User: The target is YoeB, a bacterial endoribonuclease.

Its sequence: MPKKQKLKNLELSSTALKDLAYWQRTDPKKVERINALIEAILENPEVGIGKPERLKYNWEGLWSRRIDHTHRILYMVQGDTLFIAQMRFHY

The starting antibody Fv: VH: EVQLVQSGAEVKKPGESLKISCKGSGYTFRNYFFAWVRQMPGKGLEWMGMIAPAIDETRYSPSFQGQVTISADKSITTAYLQWSSLKASDTAMYYCARLTYNLNKPGMYWGQGTLVTVSS VL: DIVMTQTPLSSPVTLGQPASISCRSSQSVKSILSYLVLSWLQQRPGQPPRLLIYKVSNRASGVPDRFSGSGAGTDFTLKISRVEAEDVGVYYCMQAQFLTLTFGGGTKVEIK

Computed backbone of the complex, before any changes:
Amino acid sequence: MPKKQKLKNLELSSTALKDLAYWQRTDPKKVERINALIEAILENPEVGIGKPERLKYNWEGLWSRRIDHTHRILYMVQGDTLFIAQMRFHY
Amino acid sequence: EVQLVQSGAEVKKPGESLKISCKGSGYTFRNYFFAWVRQMPGKGLEWMGMIAPAIDETRYSPSFQGQVTISADKSITTAYLQWSSLKASDTAMYYCARLTYNLNKPGMYWGQGTLVTVSS
Amino acid sequence: DIVMTQTPLSSPVTLGQPASISCRSSQSVKSILSYLVLSWLQQRPGQPPRLLIYKVSNRASGVPDRFSGSGAGTDFTLKISRVEAEDVGVYYCMQAQFLTLTFGGGTKVEIK
């Protein structure tokens, strides 16, 4: 975990890009929320808004934060890169 | 090293079709976007549209919706801009730009431009 | 749709004097997911645009420190502390949101 270096890159999976396109069309306030979550994750992947939670079992290696009561942002850190796996639905 | 190389200048007549290209090199292209930008003689920059090839999403500026087609070929990392029927008012410089996230360095690169001249 | 309004349209300056360019967005500029946020481009005569400032205030690689950006919300400013001959050109503010890109109308900087 790169605790002492700032993350240099942001990557979105194909699923995450599709989810973002969905939110941009359907609910721009969710895009604002997602922006805030990503900024918080870049500052500290493990602590901050959205109730960060490390996932287990079928999702091991990923973290989640709450977009709202139904939807989550799923992410992991790989070296200096923040990888966003999805931004819609619950895992 | 990222390079964007656009196809060469075009001289066309009204009513003709045209497809110009923008070829990227030097990177994998999974999470990039290509934008097409028009600059009419003596005028500013106008965004025409953008394509995200990895997810087959294309967005057009309202001013260009229905006027042009933007497409990409992922296998050769090339974006395209095409007209089915050119007008004299399409005379302009056309730029492509590629955008990617880079928190330390911005991922925005510009092609050299393609001059399109449409005259009778 | 977002509209970006730049003032002035033309900024003739004496060599070595400051220049200031304003950009106003019709909507609040969003954060990191709009991946260049509020940016400034420089287009020298006969050249393609190049990125000058990104994320409001960060200079792109190779940009001299006489260029600075500032602002928040809907109001943003590009300043050149001491204009040099090589700074002649047109400056555009730009906002990149997901799958959309918006330019200001441009400001011509020239030596008088």

Where is the site?

Reply: It spans a target strand around L10 and L12, and helices bearing L17, Q24, N35 and I38. All structures and outcomes here are predicted, not measured. Numbering is sequential along each chain.

User: What does heavy-chain L103Q do?

Reply: The leucine rests against target K8, N9 and L42, with a backbone hydrogen bond to K8. The mutant is a better predicted binder and becomes the parent. Glutamine touches target L10, and heavy-chain N31 gains a hydrogen bond to target S14, so the benefit may be indirect.

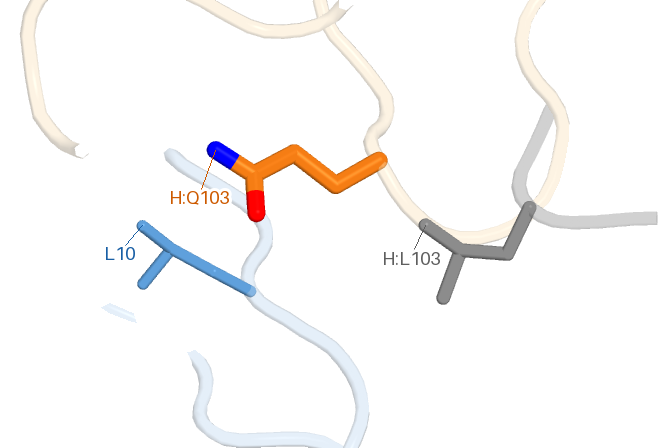
Heavy-chain L103Q beside target L10, with the old side chain gray, the new orange and target residues blue. Here and below, any dashes link polar atoms that lie close in one sampled model; only those that persist from model to model count as bonds in the text.

User: And light-chain S31G?

Reply: The serine hydrogen-bonds to target N35 and E39. Glycine gives a poorer predicted binder that cannot be placed reliably. Those bonds may matter in this parent.

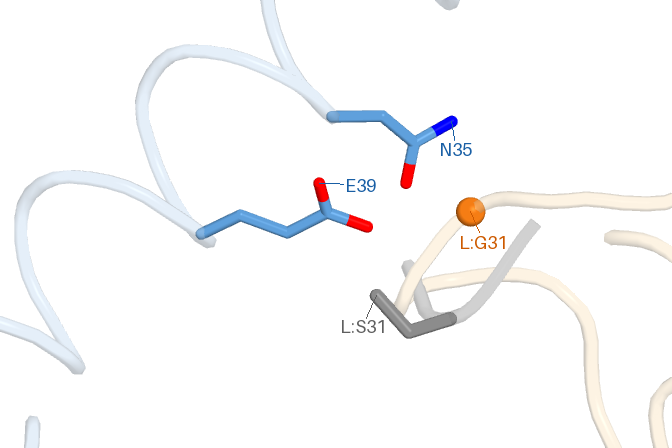
Light-chain S31G near target N35 and E39.

User: What about heavy-chain Y101L with N104R?

Reply: Y101 contacts target L12 and L17, while N104 hydrogen-bonds to target N9. This is a poorer predicted binder. Its placement is uncertain, and neither substitution can be singled out.

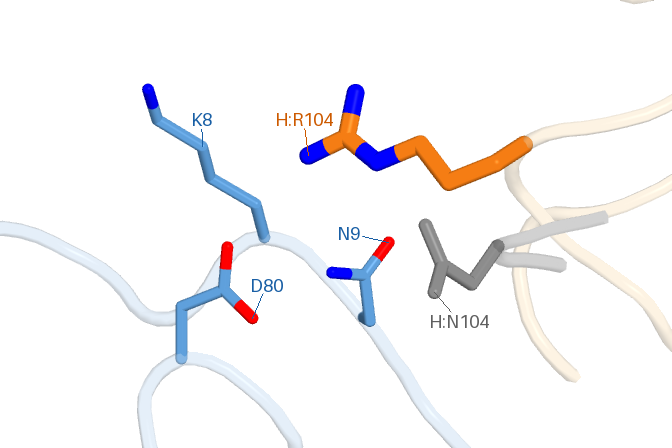
Heavy-chain N104R with target K8, N9 and D80.

User: Heavy-chain Q103L with light-chain Q97L?

Reply: Q103 touches target L10; Q97 has no stable contact. The pair makes a poorer predicted binder. Both leucines behave like the glutamines, but heavy-chain N31 loses its bond to target S14, a possible cause.

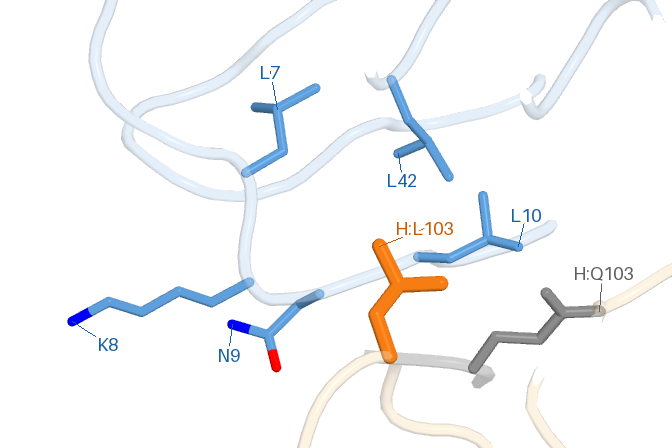
Heavy-chain Q103L among target L7 to L10 and L42.

User: Suppose heavy-chain A54E, Y101L and N104R accompany light-chain S34Y.

Reply: A54 and S34 lack lasting contacts, Y101 meets target L12 and L17, and N104 bonds to target N9. A better predicted binder results, and it becomes the parent. The antibody shifts: E54 hydrogen-bonds to target S14 and touches L17, L101 meets target L12, and R104 forms a salt bridge with target D80. Y34 stays unengaged. Since Y101L and N104R fare worse by themselves, A54E or S34Y makes the difference, and the contacts suggest A54E.

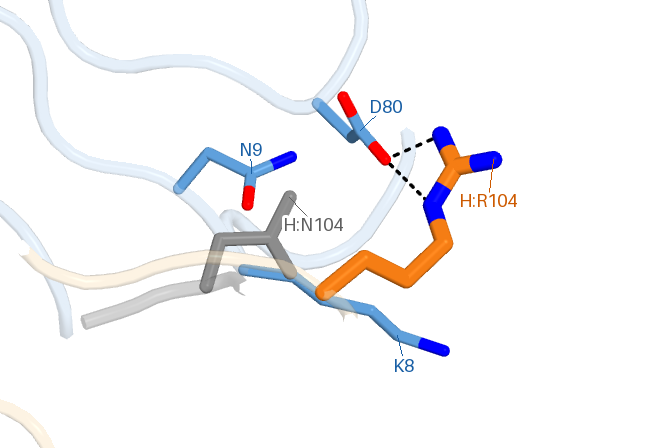
Heavy-chain N104R near target K8, N9 and D80.

User: How about heavy-chain N102H and R104H with light-chain Y35V and F98N?

Reply: N102 grazes target K8 and N9, R104 pairs with target D80, and Y35 has no regular partner. F98 covers target L17, L20, A21 and Q24. The mutant is a far poorer predicted binder, without a dependable placement. Losing the aromatic packing or the salt bridge plausibly contributes.

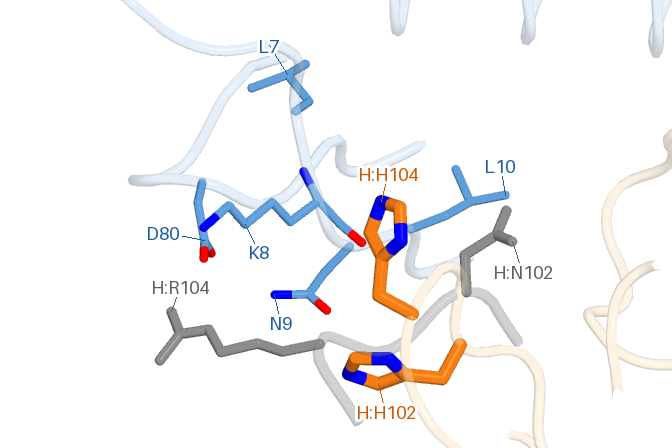
Heavy-chain R104H and N102H with target L7 to L10 and D80.

User: Heavy-chain N31V, I55R and E57K, plus light-chain Y35R?

Reply: N31 bonds to the target L12 backbone, I55 lies against target L17 and K18, and E57 pairs with target R25. Y35 remains unengaged. Together they give a far poorer predicted binder with no clear placement. The added positive charges may repel target K18 and R25.

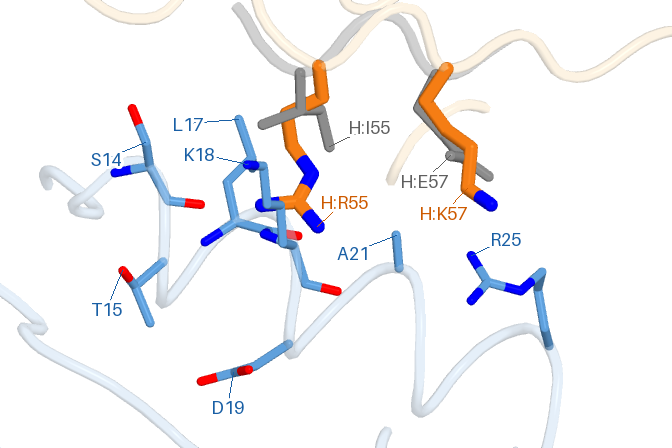
Heavy-chain I55R and E57K near target L17, K18, A21 and R25.

User: What of heavy-chain Q103L and R104G with light-chain I32V and Y35P?

Reply: Q103 brushes target K8 and N9, R104 pairs with target D80, I32 touches target I38, and Y35 has no firm contact. Predicted binding is about unchanged, so the parent stays. L103 and V32 pack more widely, both reaching target L42, while G104 bonds to the target K8 backbone. These gains may offset the lost salt bridge.

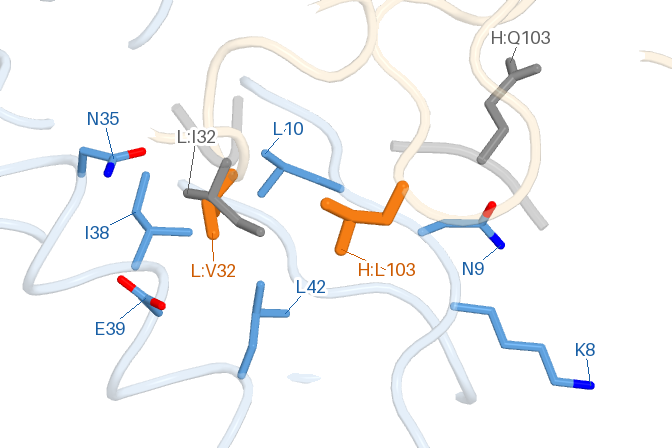
Light-chain I32V and heavy-chain Q103L around target L10, I38 and L42.

User: And heavy-chain R30S alone?

Reply: The arginine lies along target E11 and S13 and hydrogen-bonds to S14. Serine makes a far poorer predicted binder. It seems too short to reach, and neighbouring residues also lose packing against target L12 and L17.

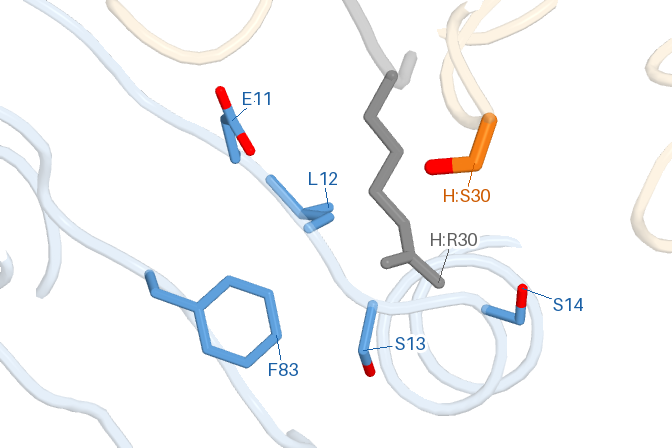
Heavy-chain R30S beside target E11 to S14.

User: Heavy-chain Q103L with light-chain K30G?

Reply: Q103 only skims target K8 and N9, and K30 holds no steady contact. This mutant is a better predicted binder and is carried forward. L103 nestles against target L7 to L10 and L42, bonding to the K8 backbone, while G30 grazes target N35. That packing may help, but leucine's mixed showing suggests its surroundings matter.

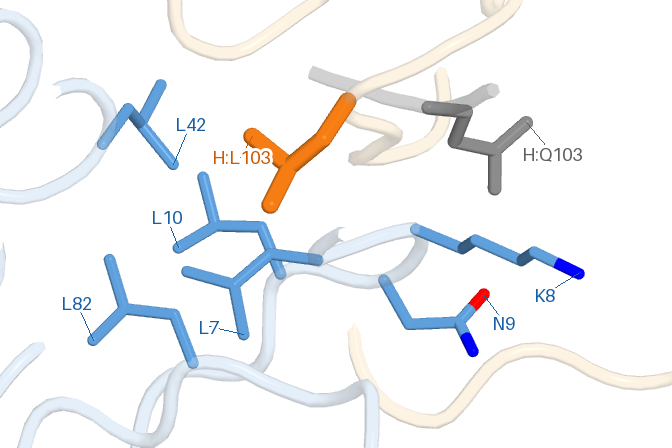
Heavy-chain Q103L with target L7 to L10, L42 and L82.

User: What happens with heavy-chain R104N?

Reply: Here the arginine touches target K6 and K8 and bonds to the L7 backbone. The mutant is a comparable predicted binder and is not kept. Asparagine bonds to the target K8 backbone, apparently an even trade.

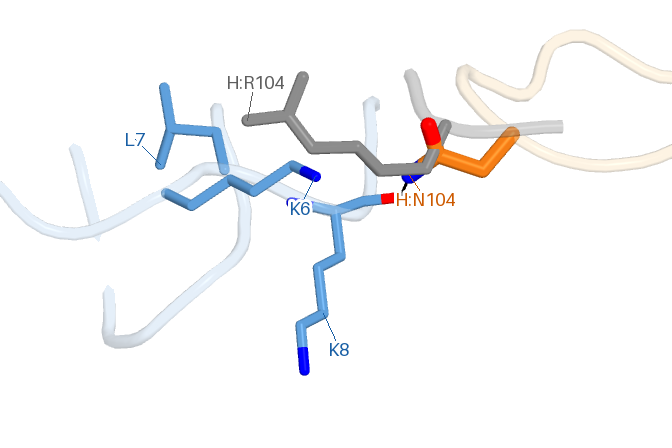
Heavy-chain R104N near target K6, L7 and K8.

User: Heavy-chain R59K and L103W?

Reply: R59 leans on target Q24, and L103 on target L7 to L10 and L42. The result is a poorer predicted binder. Lysine scarcely reaches Q24, and tryptophan keeps the packing but loses the backbone bond to target K8. Either could be responsible.

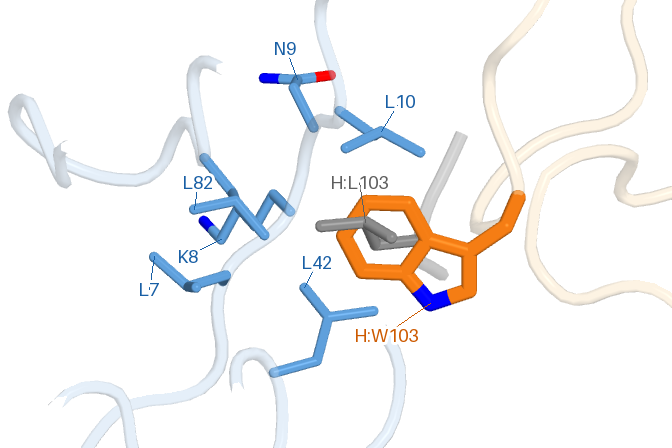
Heavy-chain L103W among target L7 to L10 and L42.

User: And heavy-chain F33W with L103T?

Reply: F33 sits on target L17, and L103 fills the same patch around target L10. Now the mutant is a far poorer predicted binder. The antibody shifts, W33 loses steady contact, and T103 only brushes L10, suggesting that one or both fit badly.

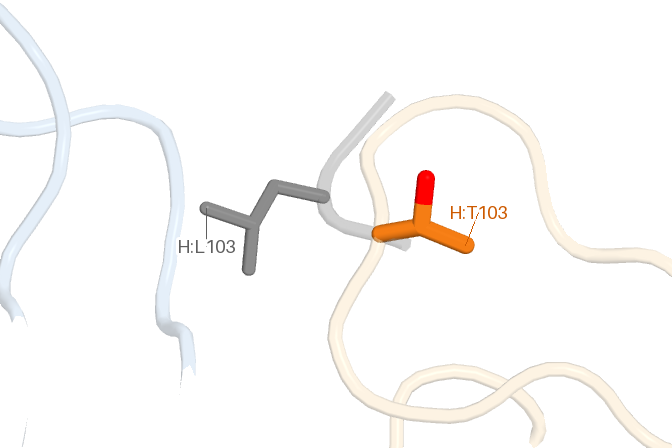
Heavy-chain L103T, with no target residue near enough to draw.

User: Light-chain Q97L by itself?

Reply: The glutamine just reaches target N35. Predicted binding stays level, and the parent stands. L97 touches target V31, and its backbone bonds to target Q24, but lost heavy-chain contacts around target L7 to L10 may cancel the gain.

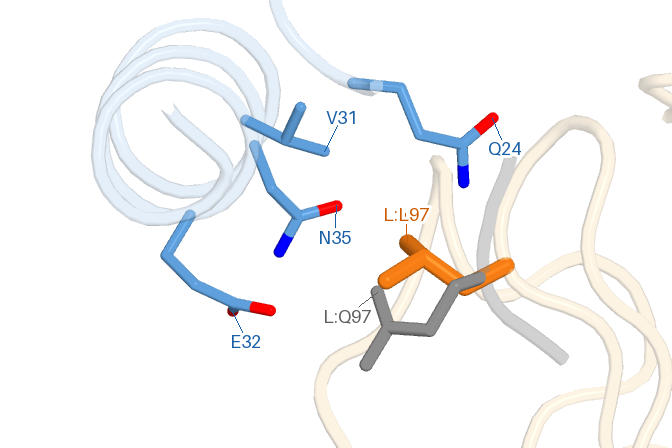
Light-chain Q97L near target Q24, V31 and N35.

User: What about light-chain S31G, I32V, Y35I and Q97L?

Reply: S31 bonds to target N35, I32 meets target I38 and E39, Y35 is unengaged, and Q97 grazes target N35. The combination is a better predicted binder and becomes the parent. V32 packs against target L10 and I38, its backbone bonding to N35 and E39. L97 again meets target Q24 and V31, while G31 and I35 add little direct contact. Glycine, unfavorable alone earlier, may let this altered loop settle closer, though no substitution can take sole credit.

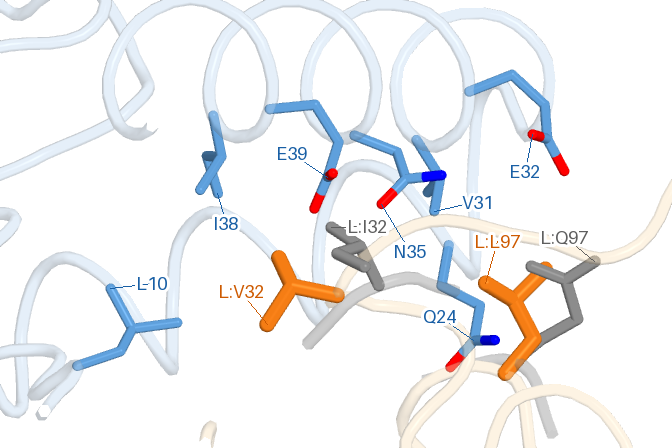
Light-chain I32V and Q97L with target L10, Q24, V31, N35, I38 and E39.

User: Light-chain L99G and T100Q?

Reply: The L99 backbone bonds to target Q24, which T100 lightly touches. They yield a far poorer predicted binder. G99 merely grazes Q24, Q100 disengages, and heavy-chain R59 leaves Q24 for the vicinity of positively charged target R25. A loosened loop and repulsion may explain it.

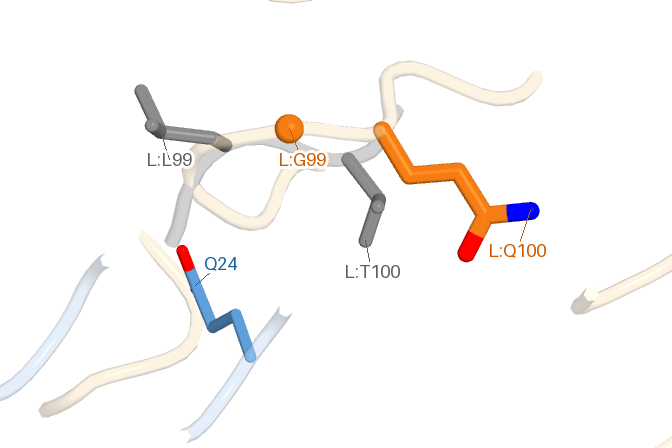
Light-chain L99G and T100Q beside target Q24.

User: Which design is best overall?

Reply: The current parent, a far better predicted binder than the start. It carries heavy-chain A54E, Y101L and N104R, and light-chain K30G, S31G, I32V, S34Y, Y35I and Q97L.

Its sequence: VH: EVQLVQSGAEVKKPGESLKISCKGSGYTFRNYFFAWVRQMPGKGLEWMGMIAPEIDETRYSPSFQGQVTISADKSITTAYLQWSSLKASDTAMYYCARLTLNLRKPGMYWGQGTLVTVSS VL: DIVMTQTPLSSPVTLGQPASISCRSSQSVGGVLYILVLSWLQQRPGQPPRLLIYKVSNRASGVPDRFSGSGAGTDFTLKISRVEAEDVGVYYCMQALFLTLTFGGGTKVEIK

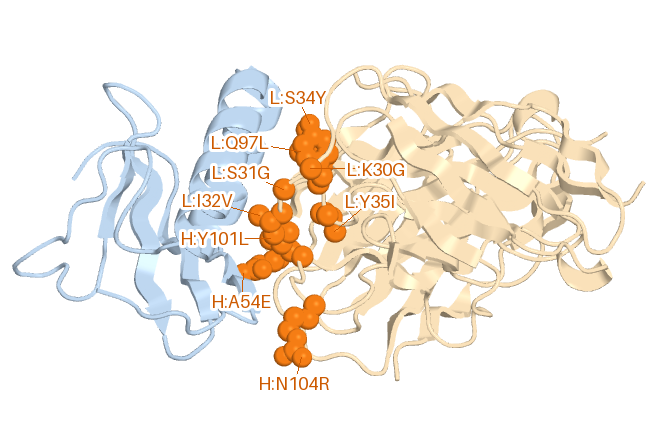
The final complex, with the target pale blue, the binder pale orange and changed side chains as orange spheres.

User: What does this target want from a binder?

Reply: The predictions favor hydrophobic packing edged by polar contacts. Heavy-chain F33, I55, L101 and L103 and light-chain V32, L33 and F98 cover the target's nonpolar face around L10, L17 and I38. At the edge, they favor a long arginine at heavy-chain 30 for target E11 and S14, hydrogen bonds from heavy-chain N31 and E54, acidic heavy-chain E57 opposite target R25, and light-chain backbone bonds to target Q24, N35 and E39.

Heavy-chain 104 accepts arginine or asparagine, while the preference at heavy-chain 103 depends on context. The predictions argue against shortening heavy-chain R30. Combined substitutions also caution against positive charges facing target K18 and R25, tryptophan at heavy-chain 33 or 103, and replacing light-chain F98 or L99 with small or polar residues.